The target is a hemerythrin-like domain-containing protein from Moritella.

Target sequence: MLSLIIKDHKQVEQLLNVLTEQLAELESEQEGVNFTLMGDIVNYLRNYIERYHHPKEDLIYSYYLEHYVEDAAMPNRLASEHQSLNFLSRELSSSLNMIQLDSVMPFDELAAQLKEFVNKQRAHIQYETNVVMPLMAEKFTPDDWCHIEHLWKNGSLQEVQTIAEFNDTYNQLKQLIVQAGFTCEAEEDLCLV

Starting minibinder sequence: SLEAYVRARTSYTEEERALLIRLMEMTDLAAAREAVADFERRHPMSDKARRQAEFILLMIENQ

Folding the sequences together gives this model.
């Protein structure tokens, strides 16, 4: 489970880096902004994070709360941050869609939304990597991880077909990113459950 | 930071803490695995420290 979360965070950070480059263009000159690419990245991140990444983390955090009741404040904070990030990604995706439909969207409002999303998503990942996951790694025995993996496989909405769809979309997205002049690692596809 | 987390934990020995911090600075997975194996030959390692070392090895593997 932790290796899957680490791989998810790496993929998200790569895409956030592209969005950060686009934010810089949006704030300074606007001529280098690829709104179609930004829309594709944000739509992928919204769906991947909401349907795949956060459900995996929420399962781990619920298991911690049920079995190791040392600090309920941490799981409550993480659940609140997941809800906030899901909301921000949906709002940002809507704003980018309005631009692609020739609707009026002030670019300073878009830049503010993008900045807030990128900054909060990075800070959330850093908190998870530096505080939460070290604690889970220390506390959870191999038997705990076996139970969590069983619950994920049996109760997950993430089917093999859904994961394959994410992999296909991500591979197409990587091609568009490289064509736009950004670097993207030639990584393997998303890990299956 | 992960280093700050490890430095704050009182459940690790000084030797265990030094190993974990050393592992965080490594990028070669094979060398990091050997560092853990070498430590275990010289010192007893608590289950908590071993599990934390395994997490750091996962981070190195997925760099």
């Amino acid at each position: 489970m932790l290796s899957l979360i680490i791989k998810d965070h790496k993929q998200v950070e790569q895409l956030l880096n592209v969005l950060t480059e686009q934010l810089a263009e949006l704030e300074s000159e606007q001529e280098g902004v690829n709104f179609t690419l930004m829309g594709d990245i944000v739509n992928y991140l919204r769906n991947y994070i909401e349907r795949y990444h956060h459900p995996k983390e929420d399962l781990i955090y619920s298991y911690y709360l049920e079995h190791y009741v040392e600090d309920a404040a941490m799981p409550n904070r993480l659940a609140s941050e997941h809800q906030s990030l899901n909301f921000l990604s949906r709002e940002l995706s809507s704003s980018l869609n309005m631009i692609q439909l020739d609707s009026v969207m002030p670019f300073d409002e878009l830049a503010a939304q993008l900045k807030e999303f990128v900054n909060k998503q990075r800070a959330h990942i850093q908190y998870e990597t530096n505080v939460v996951m070290p604690l889970m790694a220390e506390k959870f025995t191999p038997d705990d991880w076996c139970h969590i993996e069983h619950l994920w496989k049996n109760g997950s909405l993430q089917e093999v077909q859904t994961i394959a769809e994410f992999n296909d979309t991500y591979n197409q997205l990587k091609q568009l990113i490289v064509q736009a002049g950004f670097t993207c690692e030639a990584e393997e596809d998303l890990c299956l459950v | 930071s992960l280093e700050a987390y490890v430095r704050a934990r009182t459940s690790y020995t000084e030797e265990e803490r030094a190993l974990l911090i050393r592992l965080m600075e490594m990028t070669d997975l094979a060398a990091a695995r050997e560092a853990v194996a070498d430590f275990e030959r010289r010192h007893p390692m608590s289950d908590k420290a071993r599990r934390q070392a395994e997490f750091i090895l996962l981070m190195i593997e997925n760099q």

All structures and binding effects described here are computed predictions, and none has been measured.

## Step 1: F55P

The first change puts proline in place of F55, which sits in the binder's fourth helix and rests against target residues L2, I6, M133, P134 and A137. The result is a large predicted loss, and the starting design remains the incumbent, the best design so far. The variant cannot be placed on the target with confidence. Proline probably does harm both by removing a broad ring from a nonpolar patch and by disrupting the helix.

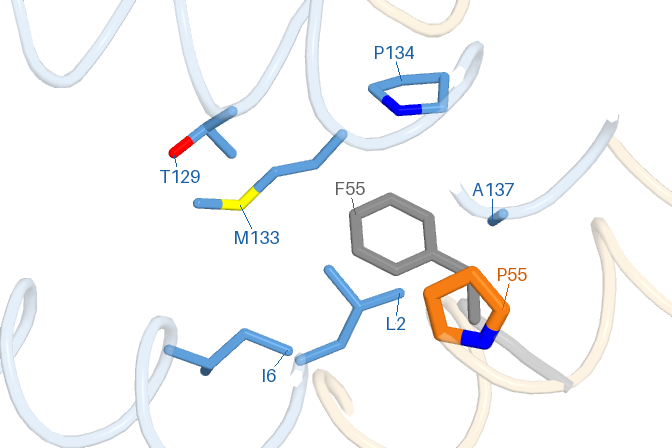
F55P overlaid on the earlier pose, with the old side chain in gray, the new one in orange and target residues L2, I6, M133, P134 and A137 in blue. Throughout, dashed lines are the polar contacts of just the one model drawn; the description keeps to bonds found in a majority of the models.

## Step 2: N62A

Near the end of the same helix, binder N62 lies against the target's I6 and K7. Changing it to alanine brings a predicted gain, and N62A is carried forward. A62 gives up those contacts, and its backbone forms a hydrogen bond with target K10. Alanine favors helices more than asparagine does, so it may steady this end of the binder.

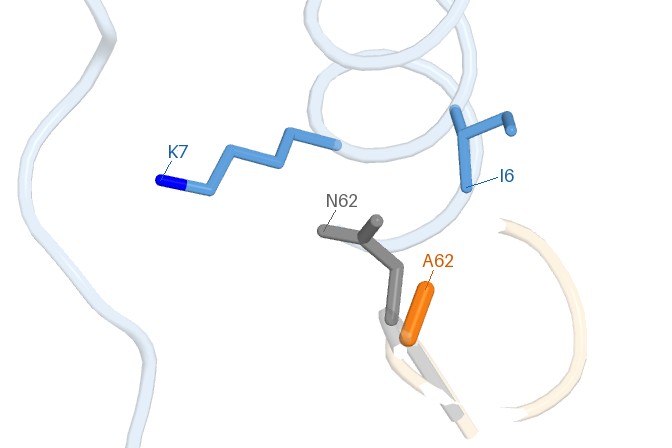
N62A beside target residues I6 and K7.

## Step 3: L2F

In the binder's first helix, L2 touches target P134 and makes a backbone hydrogen bond to target N130. With phenylalanine here, predicted binding is essentially unchanged, so the incumbent keeps leucine. The ring lies against both N130 and P134, while binder K48 comes near the similarly charged target K139. Either hydrophobic side chain seems adequate.

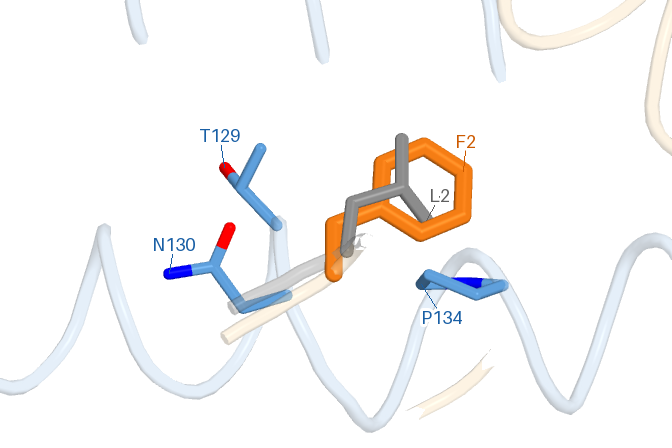
L2F with target residues T129, N130 and P134.

## Step 4: Y5K

Lysine replaces binder Y5, a first-helix residue that covers the target's P134 and L135 and hydrogen bonds to its E138. A large predicted loss follows, and tyrosine stays. No reliable bound arrangement emerges. Although lysine could in principle pair with E138, its flexible, charged chain is probably a poor substitute for a ring over P134 and L135.

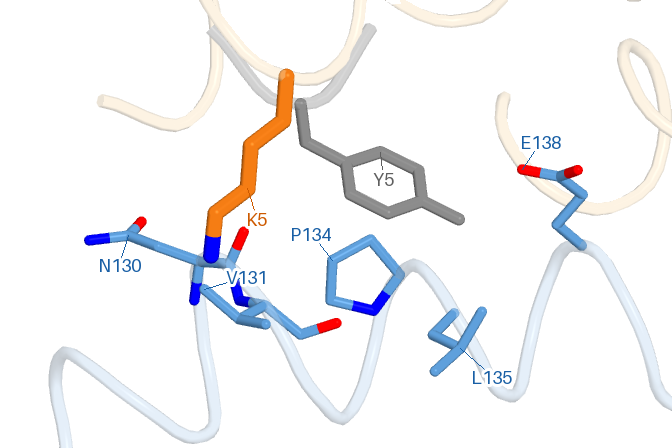
Y5K overlaid on the earlier pose, near target residues P134, L135 and E138.

## Step 5: Y5F

The same tyrosine now becomes phenylalanine, which has the ring that meets target P134 and L135 but lacks the hydroxyl that can bond to E138. This is a predicted gain, and Y5F joins N62A in the incumbent. F5 retains the packing without the hydrogen bond, and binder K48 moves close to target K139. The ring appears to be the useful part of tyrosine here. A partly buried hydroxyl may cost more in lost contact with water than its bond repays.

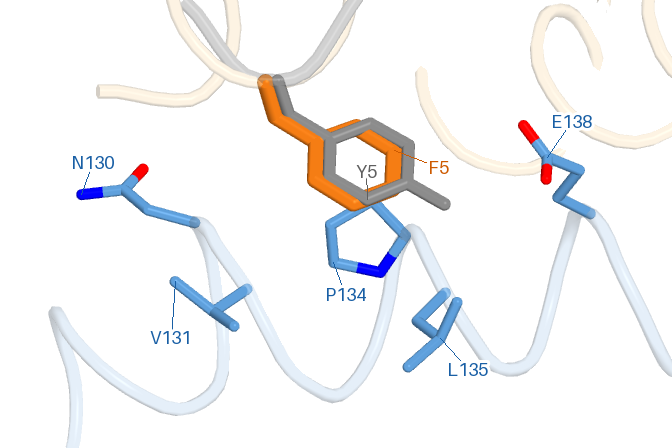
Y5F with target residues P134, L135 and E138.

## Step 6: R9N

Binder R9, in the loop after the first helix, forms a salt bridge with target E138 while lying near the positive target K139. Substituting asparagine produces a large predicted loss, and the change is dropped. N9 still hydrogen bonds to E138, but binder Y12 no longer does. Binder R51 also loses its bond to the backbone of target A137 and its contact with target F140. Arginine's reach and charge may therefore help hold the neighboring contacts in place.

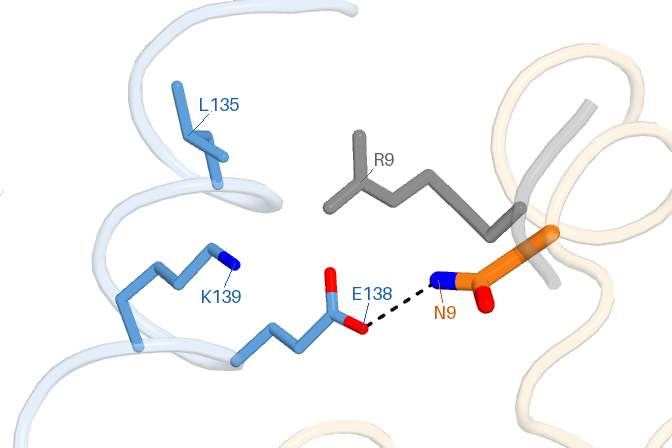
R9N with target residues L135, E138 and K139.

## Step 7: F5L

Leucine takes the place of binder F5, whose ring rests on target P134 and L135. The predicted loss is large, so F5 is retained. The variant has no dependable placement on the target. Since leucine is also hydrophobic, the position seems to need something more specific, probably the broad, flat face of an aromatic ring, which often stacks well against proline.

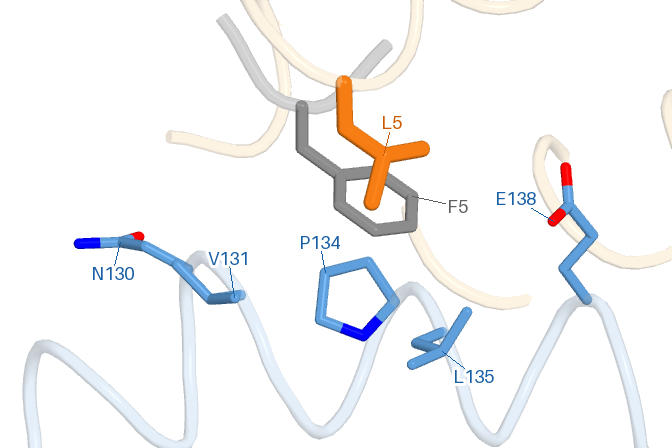
F5L among target residues V131, P134 and L135.

## Step 8: F5D

This change swaps the binder's ring over target P134 and L135 for aspartate. The incumbent stands, as the variant shows a large predicted loss. Its binding geometry is uncertain, but a short, charged side chain is unlikely to cover this nonpolar surface, and nearby target E138 may repel it.

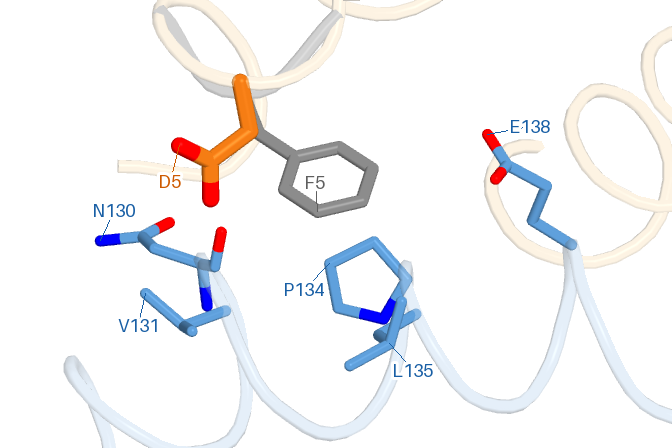
F5D overlaid on the earlier pose, near target residues P134, L135 and E138.

## Step 9: L2E

Binder L2, which contacts target P134 and bonds through its backbone to target N130, becomes glutamate. This causes a large predicted loss and is not kept. The binder adopts a different pose, in which E2 has no persistent contact with the target. Given that leucine and phenylalanine both serve, the likely problem is putting a charge where a nonpolar group meets P134.

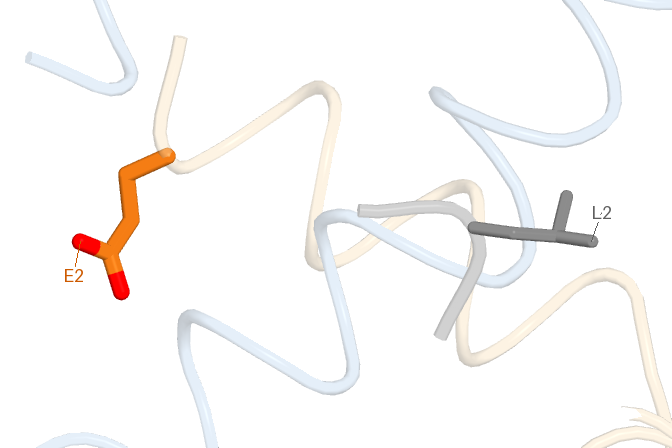
L2E, with the earlier binder overlaid on the variant's pose and no target residue near enough to draw.

## Step 10: R9E

Glutamate at binder position 9 reverses the charge of the arginine that pairs with target E138 and sits near target K139. The outcome is a predicted loss, and R9 stays. E9 lies against E138, bringing like charges together, and binder R51 loses contact with target F140. Binder K48, however, gains a salt bridge to E138. That partial compensation may be why the loss is smaller than with asparagine.

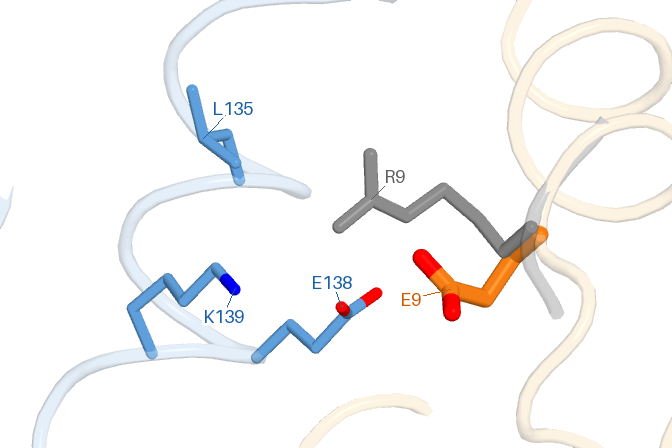
R9E with target residues L135, E138 and K139.

## Step 11: A62K

Lysine replaces binder A62, whose backbone hydrogen bonds to target K10. The prediction shows neither a clear gain nor a clear loss, and alanine remains. K62 preserves the backbone bond and adds contact with target I6. Small size thus seems unnecessary here, and what alanine and lysine share may be a greater preference for helices than asparagine has.

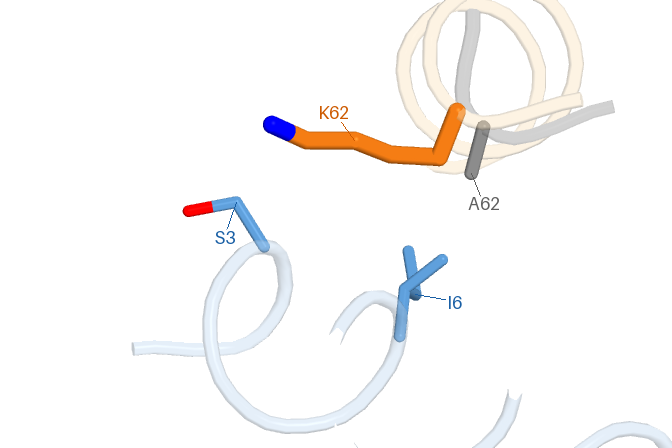
A62K beside target residues S3 and I6.

## Step 12: M59L

In the binder's fourth helix, M59 only grazes target I6 and T129. A change to leucine yields a predicted gain, so the incumbent now carries Y5F, M59L and N62A. L59 sits more firmly against both target residues. Its branched, less flexible side chain probably fits this space better and loses less freedom on binding.

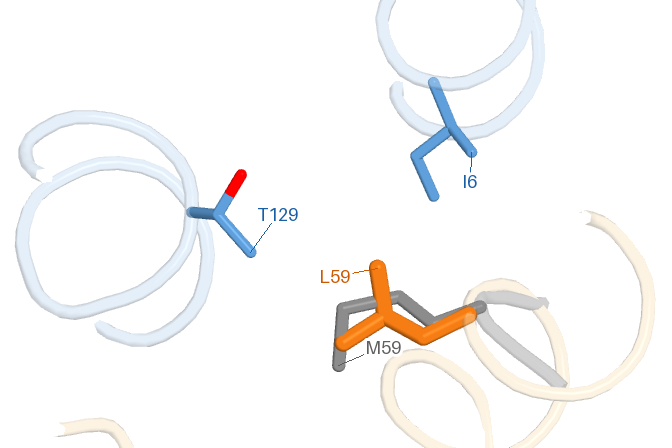
M59L with target residues I6 and T129.

## Step 13: E14D

Binder E14, in the second helix, has no lasting contact with the target and is shortened to aspartate. Predicted binding stays about level, leaving the incumbent as it is. D14 does not engage the target either, which probably explains why this charge-preserving change matters so little.

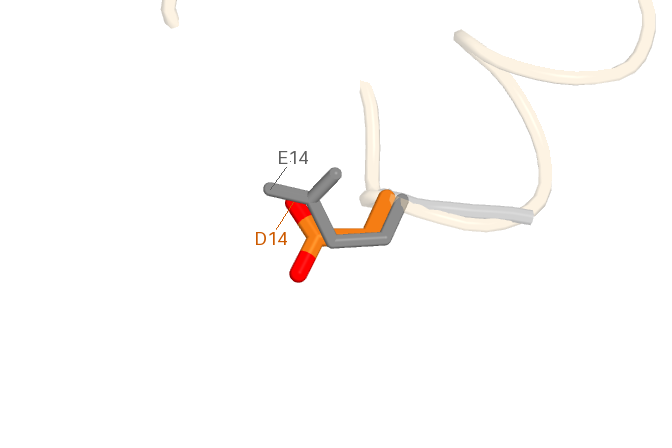
E14D, with no target residue near enough to draw.

## Step 14: R9Y

Tyrosine is tried in place of binder R9, the salt-bridge partner of target E138. A large predicted loss results, and arginine is kept. Y9 touches target P134, L135 and E138 and hydrogen bonds to E138, but the binder as a whole sits differently. These new contacts apparently cannot make up for losing the charge pair and the original arrangement.

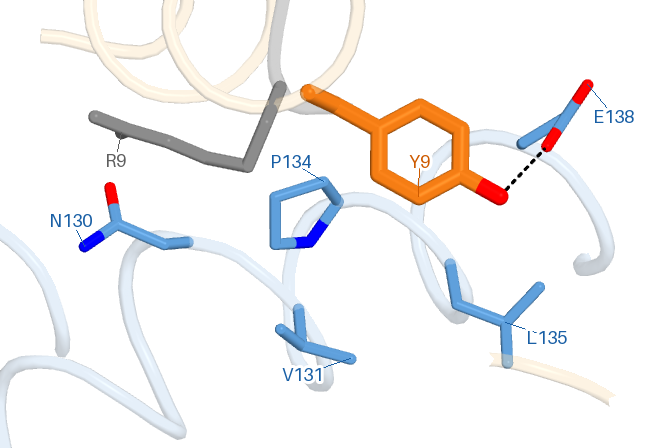
R9Y, with the earlier binder overlaid on the variant's pose near target residues P134, L135 and E138.

## Step 15: T10P

Proline replaces binder T10, a loop residue with no consistent target contact. There is no appreciable predicted change, and threonine stays. P10 likewise finds no steady partner. The loop seems to accommodate proline's restricted backbone, in contrast to position 55, which is both helical and part of the interface.

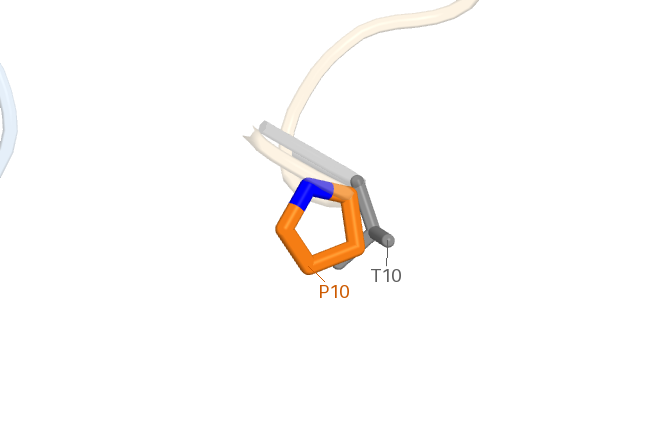
T10P, with no target residue close enough to be shown.

## Step 16: F5G

Changing binder F5 to glycine removes the whole side chain that lies on target P134 and L135. The variant suffers a large predicted loss and is set aside. No bound pose can be assigned with confidence. Glycine presumably leaves the nonpolar patch uncovered and may also loosen the first helix.

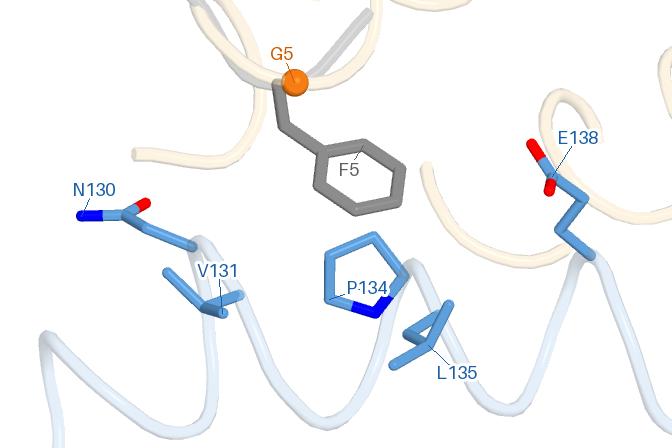
F5G overlaid on the earlier pose, near target residues P134, L135 and E138.

## The resulting design

The best design overall carries Y5F, M59L and N62A. It shows a large predicted gain over the start, and its interface is modelled with confidence.

Final sequence: SLEAFVRARTSYTEEERALLIRLMEMTDLAAAREAVADFERRHPMSDKARRQAEFILLLIEAQ

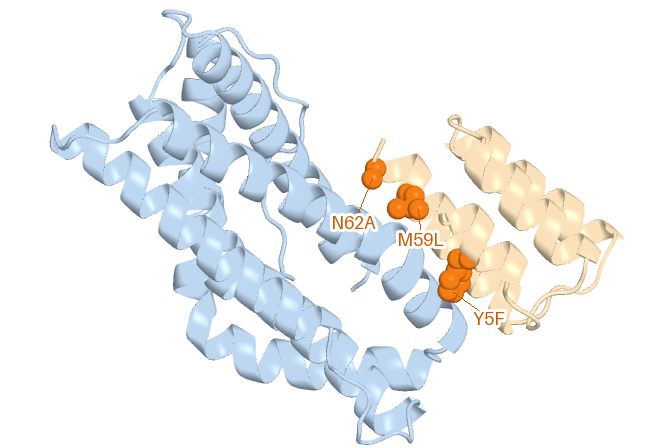
The whole final complex, with the target in pale blue, the binder in pale orange and the side chains that differ from the start as orange spheres.

## What the target wants

The predictions favor a binder that covers the target's nonpolar surface around P134 and I6. On the binder's first helix, this means an aromatic ring at position 5, preferably phenylalanine, and a hydrophobic residue such as leucine or phenylalanine at position 2. On the fourth helix, F55 spans target I6, M133, P134 and A137, and leucine is preferred to methionine at position 59. Position 62 bonds to target K10 through its backbone and is suited by helix-favoring alanine or lysine.

The polar side of the interface centers on target E138, where the predictions favor arginine at binder position 9. In the final model, binder S11 and Y12 also hydrogen bond to E138, binder R51 and Q52 bond to the target's backbone, and binder L58 rests on target S3 and I6, although no step tests these positions.

The changes to avoid, according to the predictions, are a nonaromatic residue at binder position 5, a negative charge at position 2, the loss of arginine at position 9 and proline at position 55.